# Designing an antibody Fv against a YdcH family protein

The target is a bacterial YdcH family protein, with this sequence: MPVPHDLLADLHVTADAFQALIDKDQTLHGLHKEYNAKDKEVLAAEKNGTNDAAVTRLRRERLLIKDKIERIIHPPK

The starting Fv, numbered sequentially along each chain, is: VH: EVKLVESGGGLVKPGGSLKLSCAASGFTFSKYAMSWVRQTADKRLEWVASIYSEEVITYSGSVKGRFTISRDIARNILYLQMSSLRSEDTAMYYCARSPRPSYGLLYWGQGTLVTVSA VL: DVVVTQTPLSLPVSLGDQASISCRSSQSLVYIGNDTFLEWYLQKPGQSPKLLIYKVSNRQSGVPDRFSGSGSGTDFTLKISRVEAEDLGVYYCFQSSHVPYTFGGGTKLEIK

This is the structural model for those sequences.
């Protein structure tokens, strides 16, 4: 059974707080949808035994989306 | 008042390309998510693509890799660049804008017809 | 992809009747917290679709209170308490909880 990646735990936010943020910020909401779609691709590739280079690329793409989300939630000072 | 007007539709052969435009007025263009939705002759609706910002874009699986959504913020124009067109891409193409801060496709244009036929 | 199935495909009514349209999704549409991005649209002949209901049960401004939405998870319903002539057309449900976003196949509300 694949283990889901917990974005909100990694970002140190609660579901309620994150929901409030996406309600106010359509760009953040779009990024979250993009993250969820990429995460599904990663999980499918890991489950199907796709070659290591392809899985690494998908994981990197997922991380880039997470970094964009983090910059919005935790902007640099 | 919000107004959306699509243009650029027409007849094209399979494998061809078209660029659709949606001229927008009555709002600050960059502050809203916008989408393309198409309707085939049997009246089925299909979401095509959404743009949330220049770097945040989603596509339907049927068009990913063939269509590109973009916008010119200075001119208030949303675009859909279509390539590698197929007969199943034949449809009326609508642009739509979501309300802020809520969700949905609140404002729609009148549509522009794309026909892909040999 | 999330499949959204509407029933019935055609719903003949008399004016004043109650009408009920069903929308079922192949996966839960619950997103984050309690939000579920399920919407209802009406398209009248020769017009673009019009948003009626967002987030399952919220009426868009200007939509009469005879329209109500309900449901959760995978099963959703649009009800019209007393059908008027202006209500005739094709109704669509739409989900945007999962990419790709998907419409139901439509329900034509028409006079018997």
């Amino acid at each position: 059974m694949p283990v889901p990646h917990d974005l909100l735990a990694d970002l140190h936010v609660t579901a309620d707080a994150f929901q409030a943020l996406i309600d106010k910020d359509q760009t953040l909401h779009g990024l979250h949808k993009e993250y969820n779609a990429k995460d599904k691709e990663v999980l499918a590739a890991e489950k199907n035994g796709t070659n290591d280079a392809a899985v690494t690329r998908l994981r990197r793409e997922r991380l880039l989306i997470k970094d964009k989300i983090e910059r919005i939630i935790h902007p640099p000072k | 008042e919000v107004k959306l007007v699509e243009s650029g539709g027409g007849l094209v052969k399979p494998g061809g390309s078209l660029k659709l435009s949606c001229a927008a007025s009555g709002f600050t263009f960059s502050k809203y998510a916008m989408s393309w939705v198409r309707q085939t002759a049997d009246k089925r609706l299909e979401w095509v693509a959404s743009i949330y910002s220049e770097e945040v874009i989603t596509y339907s699986g049927s068009v990913k890799g063939r269509f590109t959504i973009s916008r010119d913020i200075a001119r208030n124009i949303l675009y859909l660049q279509m390539s590698s067109l197929r007969s199943e891409d034949t449809a009326m193409y609508y642009c739509a804008r979501s309300p802020r801060p809520s969700y949905g496709l609140l404002y729609w244009g009148q549509g522009t017809l794309v026909t892909v036929s040999a | 992809d999330v499949v959204v199935t509407q029933t019935p495909l055609s719903l003949p009514v008399s004016l004043g009747d109650q009408a009920s349209i069903s929308c079922r999704s192949s996966q839960s549409l619950v997103y984050i917290g309690n939000d579920t991005f399920l919407e209802w649209y009406l398209q009248k002949p020769g017009q673009s679709p019009k948003l009626l209901i967002y987030k399952v049960s919220n009426r868009q401004s200007g939509v009469p209170d005879r329209f109500s939405g309900s449901g959760s998870g995978t099963d959703f319903t649009l009800k019209i308490s007393r059908v008027e002539a202006e209500d005739l057309g094709v109704y669509y449900c739409f989900q945007s909880s999962h990419v790709p976003y998907t419409f139901g196949g439509g329900t034509k509300l028409e006079i018997k």

Every structure and every effect on binding described here is a computed prediction, not a measurement.

## The VH loops and neighbouring CDR-L3

Does VH S53E retain, exceed or fall short of the binding of the starting design, which is our first template? It is predicted to fall far short, so the template stays.

VH S53, in CDR-H2, only grazes T27 on a target helix. Glutamate reaches further and rests against T27, while VL D35 stops lying against target Q19. The long side chain may fit this spot poorly, though the contacts hardly explain so large a loss.

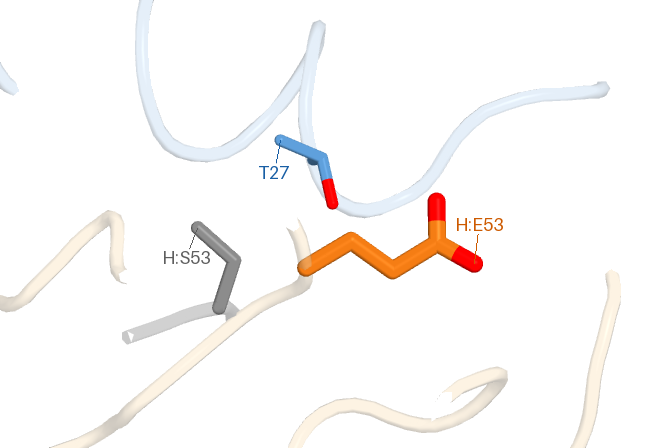
VH S53E is shown beside target T27, with the old side chain in gray, the new one in orange and the target's residues in blue. In every panel, a dashed line is a polar contact in that particular model; the description keeps to bonds found in a majority of the models.

How would you characterise the impact of VH S98L/VL V99D on the bound state? The modelled complex is greatly destabilised, and neither mutation is kept.

VH position 98, in CDR-H3, has no steady target contact as serine or leucine. VL V99, in CDR-L3, lies against target K33, which aspartate scarcely reaches. VL H98 also loses its hydrogen bond to target K40, and VL Y31 its contact with target I22. Much of a lysine is hydrocarbon, so valine may suit it better than a short acid does, but the VH mutation could share the blame.

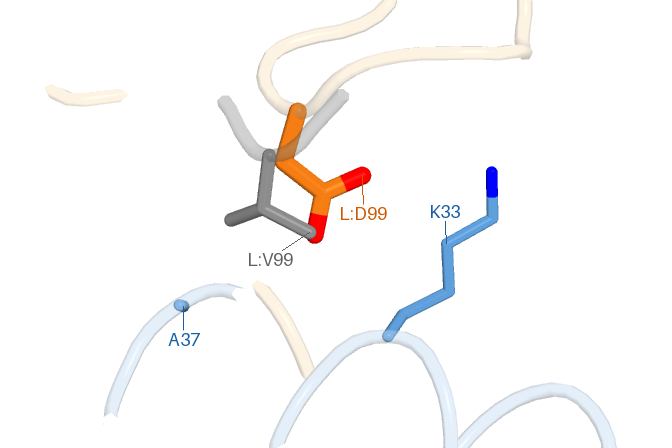
VL V99D is shown with target K33 and A37.

True or false: VH S102Y/VL Y101R changes binding very little? False; predicted binding deteriorates sharply, and the template stands.

In the template, the backbone of VH S102 in CDR-H3 hydrogen-bonds to target Q26, and VL Y101 in CDR-L3 leans on target K33. The candidate cannot be placed reliably on the target, so we have no new contacts to read. Tyrosine may crowd Q26, or arginine may repel K33; the pair does not let us tell.

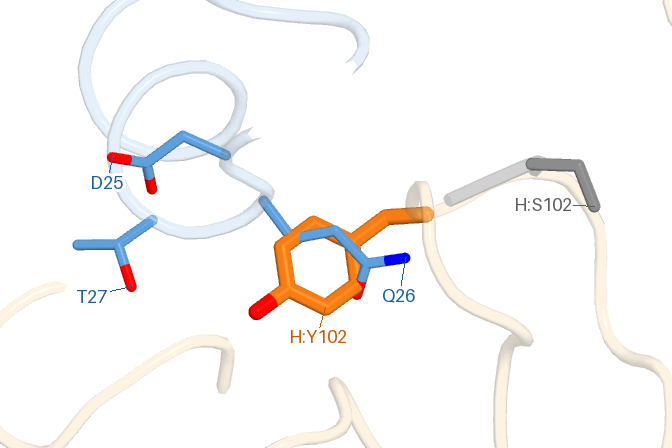
VH S102Y is laid onto the earlier design's pose, near target D25, Q26 and T27.

How does VH A33W alter the way the binder recognises the target? Predicted recognition becomes far worse, and alanine stays.

VH A33, in CDR-H1, just brushes target Q26. With tryptophan, no dependable binding arrangement emerges. A light contact need not mean spare room, and the large rings probably do not fit here.

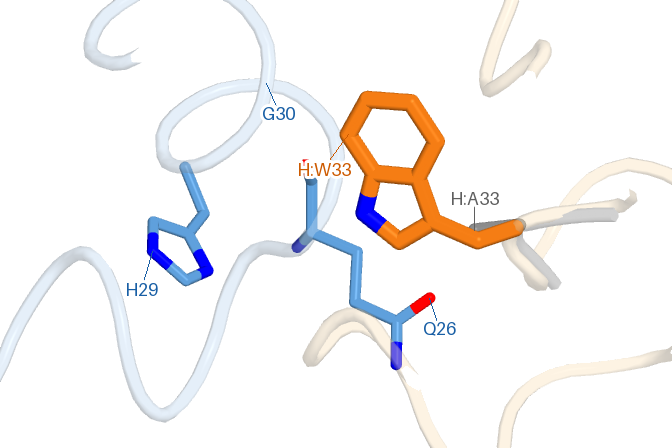
VH A33W is laid onto the earlier design's pose, near target Q26, H29 and G30.

In your view, is VH S98P a gain or a loss for binding? Seemingly neither: the prediction is a wash, so we keep the template.

Proline, like the serine before it, makes no lasting contact with the target. The backbone of VH I57 gains a hydrogen bond to target E34, without evident benefit. This CDR-H3 position tolerates proline, though that does not tell us whether leucine was harmless.

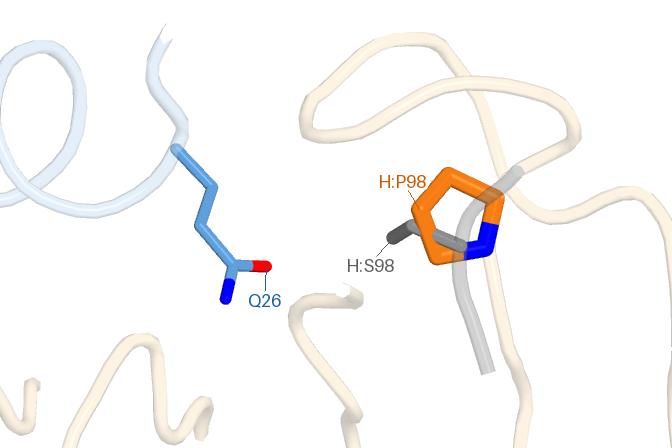
VH S98P is shown with target Q26.

## CDR-L1 and CDR-L3 along the target's helices

Does VL D35N/S96N improve binding to the target? Yes, it is predicted to, and this candidate becomes the template.

VL D35, in CDR-L1, hydrogen-bonds to target Q19 and rests against it, but sits close to the like charge of target D23. Asparagine preserves the Q19 contacts and drops the charge. In CDR-L3, VL position 96 bonds to target K33 through its backbone with either residue, while VL Y31 loses touch with target I22. Relief of repulsion is the likeliest explanation, although the mutations are not tested separately.

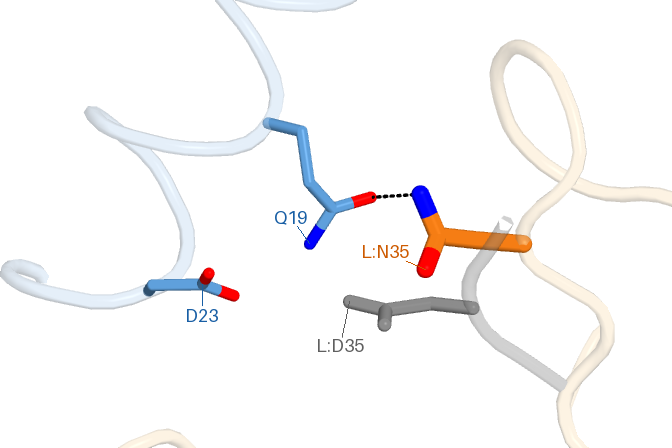
VL D35N is shown with target Q19 and D23.

Does VL G33S/F37Y/N96S match, exceed or fall short of the template's binding? It is predicted to exceed it and becomes the new template, with VL N35 retained and position 96 back to serine.

In CDR-L1, VL G33 hardly meets target A15. Serine hydrogen-bonds to the backbone of target A15 and D16 and to the D16 side chain, and nestles against Q19. VL Y37 keeps phenylalanine's contact with target H29 and adds a hydrogen bond to Q19. The backbone bond from VL position 96 to target K33 persists. Elsewhere, the VH A33 backbone gains a bond to target Q26, and VL I32 leaves target A15. The CDR-L1 hydroxyls plausibly help by finding polar partners with little added bulk, but the credit belongs to the set.

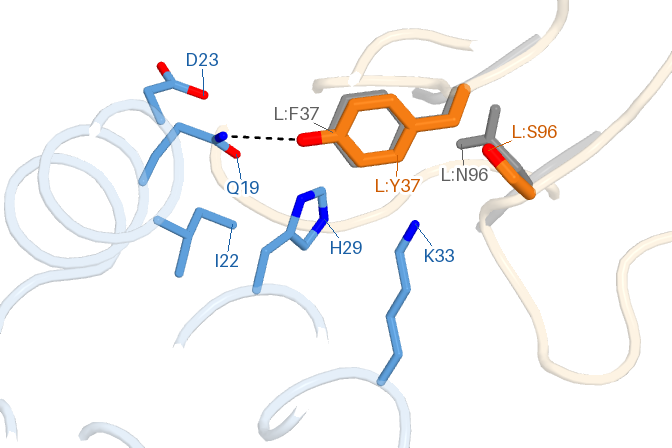
VL F37Y/N96S is shown with target Q19, I22, D23, H29 and K33.

## Around target T27, Q26 and Q19

What does VH S53D/R100P do to the bound state? Its predicted stability is essentially unaltered, so the template is unchanged.

VH S53 by now rests against target T27; aspartate does too, and adds a hydrogen bond. VH position 100, in CDR-H3, has no steady contact as arginine or proline. That aspartate is tolerated suggests glutamate's trouble was length more than charge, although the template differs and a second mutation is present.

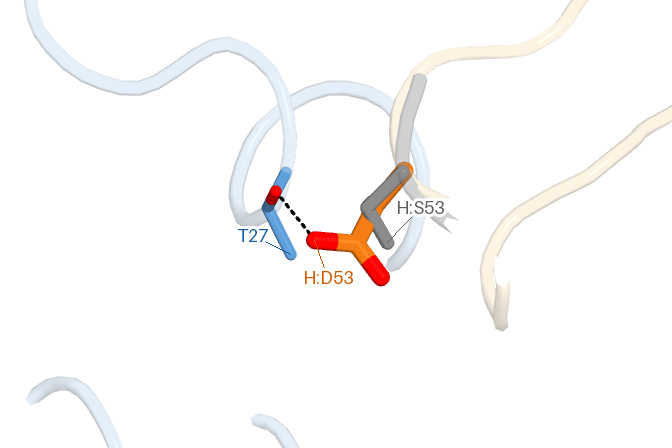
VH S53D is shown with target T27.

True or false: VH S30G/P101L with VL I32T makes little difference to binding? False; binding is expected to deteriorate, and all three are discarded.

Glycine at VH position 30, in CDR-H1, loses serine's backbone hydrogen bond to target Q26. VH P101, in CDR-H3, sits against target D23, whereas leucine only skims D23 and K24. VL I32, in CDR-L1, covers target F18, Q19 and H32; threonine touches A15 and Q19 instead. Giving up hydrophobic contact with those target rings could be costly, but each mutation sacrifices something.

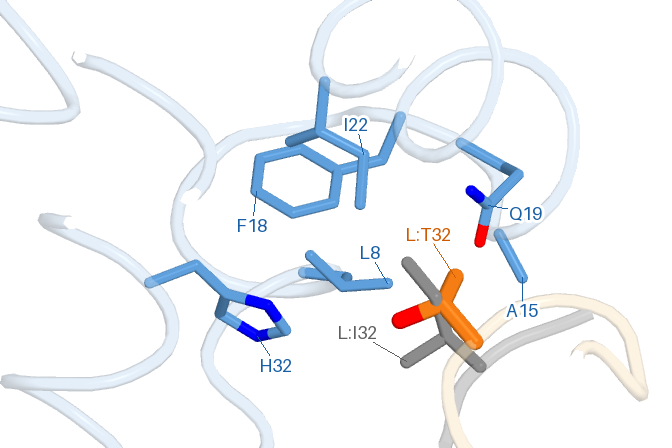
VL I32T is shown with target L8, A15, F18, Q19, I22 and H32.

How does VL N35F affect recognition of the target? Recognition worsens in the prediction, so asparagine remains.

Phenylalanine still lies against target Q19 but cannot supply asparagine's hydrogen bond. The VH A33 backbone bond to target Q26 also disappears. A bulky, nonpolar ring seems a poor match for the polar surface around target Q19 and D23.

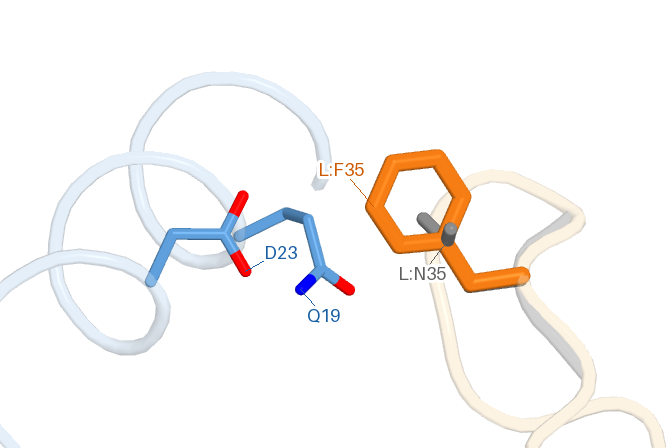
VL N35F is shown with target Q19 and D23.

Would you call VH V56H/VL S33R a gain or a loss? Seemingly a loss in predicted binding, and the template holds.

In CDR-H2, VH H56 touches target G30 and L31 just as valine does. VL R33 lies along target A15, D16 and Q19 and forms a salt bridge with D16, but gives up serine's hydrogen bonds to the target backbone. VH Y52 and T58 gain contact with target T27 and E34 respectively, while VH K31 loses its backbone bond to target Q26 and VH P101 leaves target D23. The salt bridge may not repay what is lost, though histidine could also contribute.

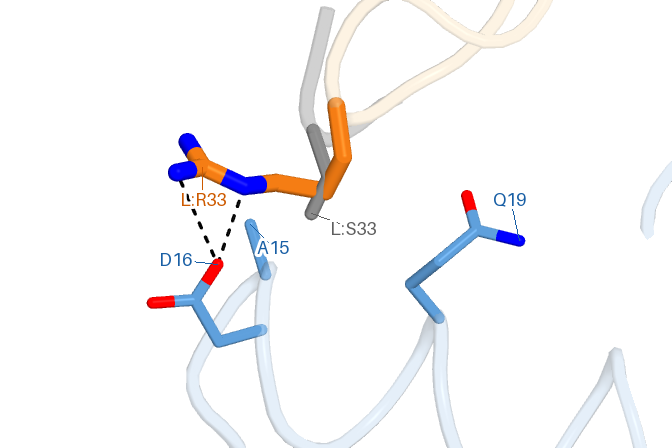
VL S33R is shown with target A15, D16 and Q19.

## The CDR3 loops and the CDR-L1 face

Does VL Y101E improve binding? No, it is computed to be roughly neutral, and we keep tyrosine.

Glutamate replaces the ring's contact with target K33 by a salt bridge, and VH Y52 gains a hydrogen bond to the same lysine. Charged groups pay a price for shedding water, which may make this an even trade. A tolerated acid also fits the idea that arginine here repels K33, without proving it.

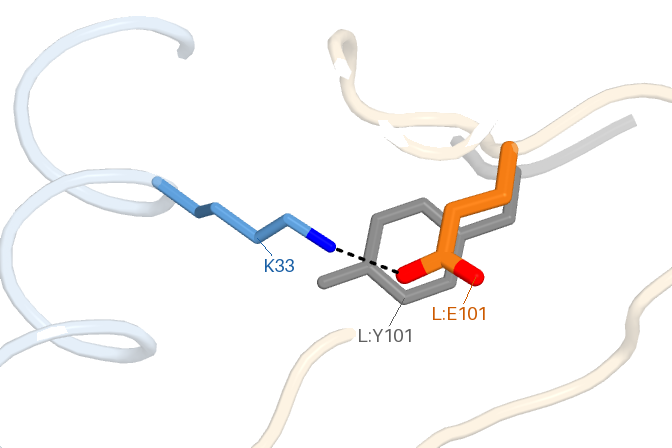
VL Y101E is shown with target K33.

Does VH P99N retain the template's binding, exceed it or fall short? It exceeds it in the prediction, and this candidate takes over as the template.

Neither proline nor asparagine at this CDR-H3 position steadily touches the target. Yet neighbouring VH R100 now settles against target K24 and the loop residue D25, and the VH I57 backbone bonds to target E34. The VH A33 bond to target Q26 and the VL Y31 contact with target H29 are lost. Removing proline's backbone constraint may let CDR-H3 fit better, an indirect effect.

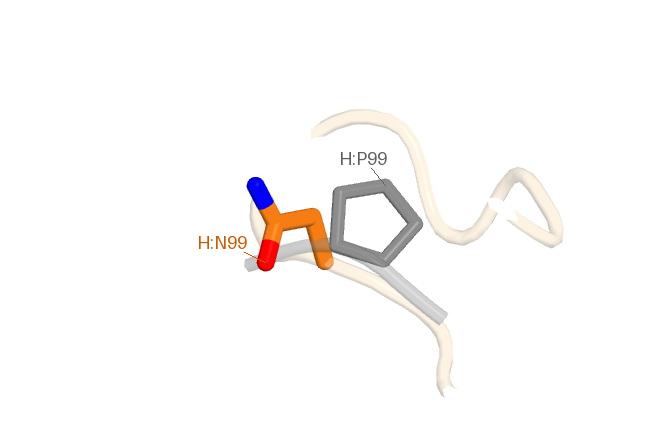
VH P99N is shown with no target residue close enough to be drawn.

How would you describe the effect of VL N35V/S96K on the bound state? The modelled complex is about as stable as before, so neither mutation is carried forward.

Valine keeps the contact with target Q19 but loses the hydrogen bond. VL K96 bonds to target K33 through its backbone, just as serine and asparagine do. Unless lysine is compensating, the hydrogen bond from VL position 35 is dispensable, which points to bulk as phenylalanine's problem.

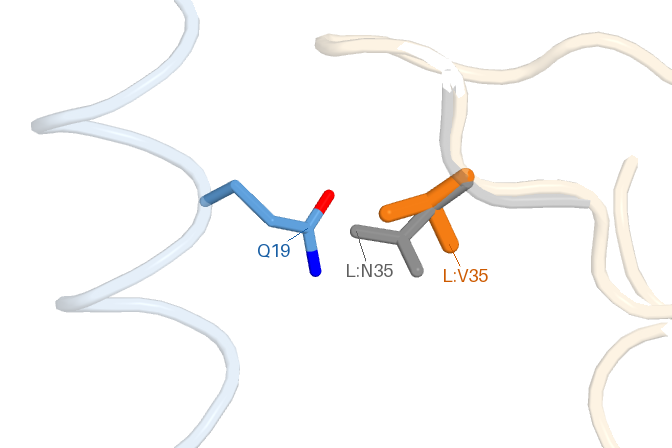
VL N35V is shown with target Q19.

True or false: VH S30L/VL Y31T leaves binding much as it is? False; predicted binding deteriorates, and the template stays.

VH L30 preserves the backbone bond to target Q26. VL Y31, in CDR-L1, hydrogen-bonds to target H32 and lies across H32 and K33, whereas threonine makes only glancing contact with these and Q19. VL S33 also loses its bond to target D16. New contacts, from VH Y52 to target H29 and from VL I32 to target L7 and L8, do not compensate. The missing tyrosine is the likelier cause, though it is not isolated.

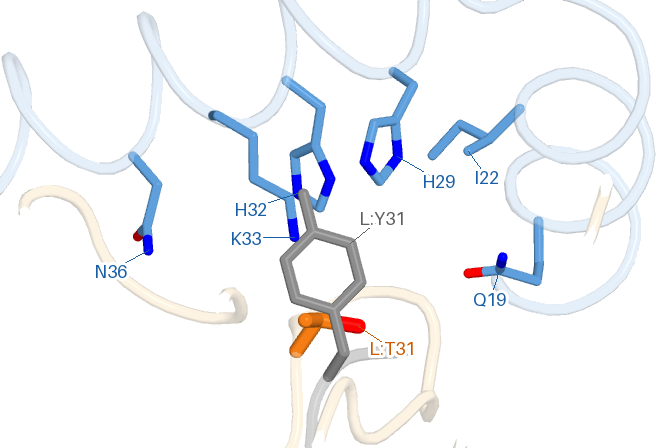
VL Y31T is shown with target Q19, I22, H29, H32, K33 and N36.

## What the target asks of a binder

The best design carries VH P99N and VL G33S/D35N/F37Y. It has a confidently modelled interface and is predicted to bind far better than the start.

Its sequence is: VH: EVKLVESGGGLVKPGGSLKLSCAASGFTFSKYAMSWVRQTADKRLEWVASIYSEEVITYSGSVKGRFTISRDIARNILYLQMSSLRSEDTAMYYCARSNRPSYGLLYWGQGTLVTVSA VL: DVVVTQTPLSLPVSLGDQASISCRSSQSLVYISNNTYLEWYLQKPGQSPKLLIYKVSNRQSGVPDRFSGSGSGTDFTLKISRVEAEDLGVYYCFQSSHVPYTFGGGTKLEIK

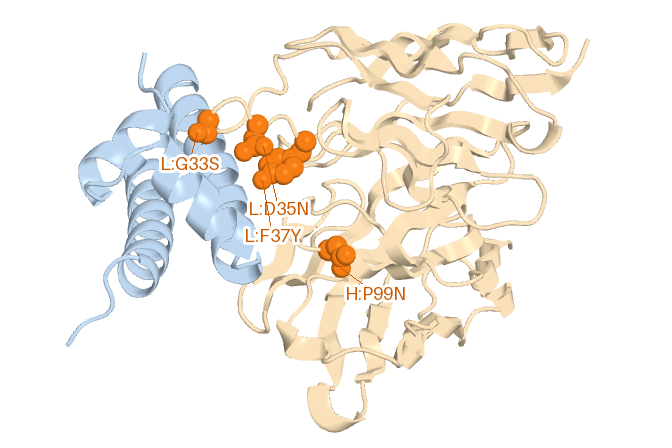
The whole final complex is shown with the target in pale blue, the binder in pale orange and the side chains that differ from the start as orange spheres.

The predictions favor a CDR-L1 with small, uncharged polar residues at VL 33 and 35, facing target D16 and Q19, and tyrosine at VL 37 spanning target Q19 and H29. They favor keeping VL Y31 and I32 over target F18, H32 and K33, and VL V99 against K33. VL K55 pairs with target D23, and VL H98 bonds to target K40.

On the VH side, target Q26 is the hub, met by S30, K31, A33, Y52, R100 and Y103, while V56 covers target G30 and L31. The models prefer a small residue at VH 33, a short one at VH 53, and asparagine over proline at VH 99.

They disfavor large rings at VH 33 and VL 35, and probably an acid at VL 35 beside target D23. Neither candidate with a new salt bridge improves predicted binding, so charge pairing alone is a weak reason to give up a close fit.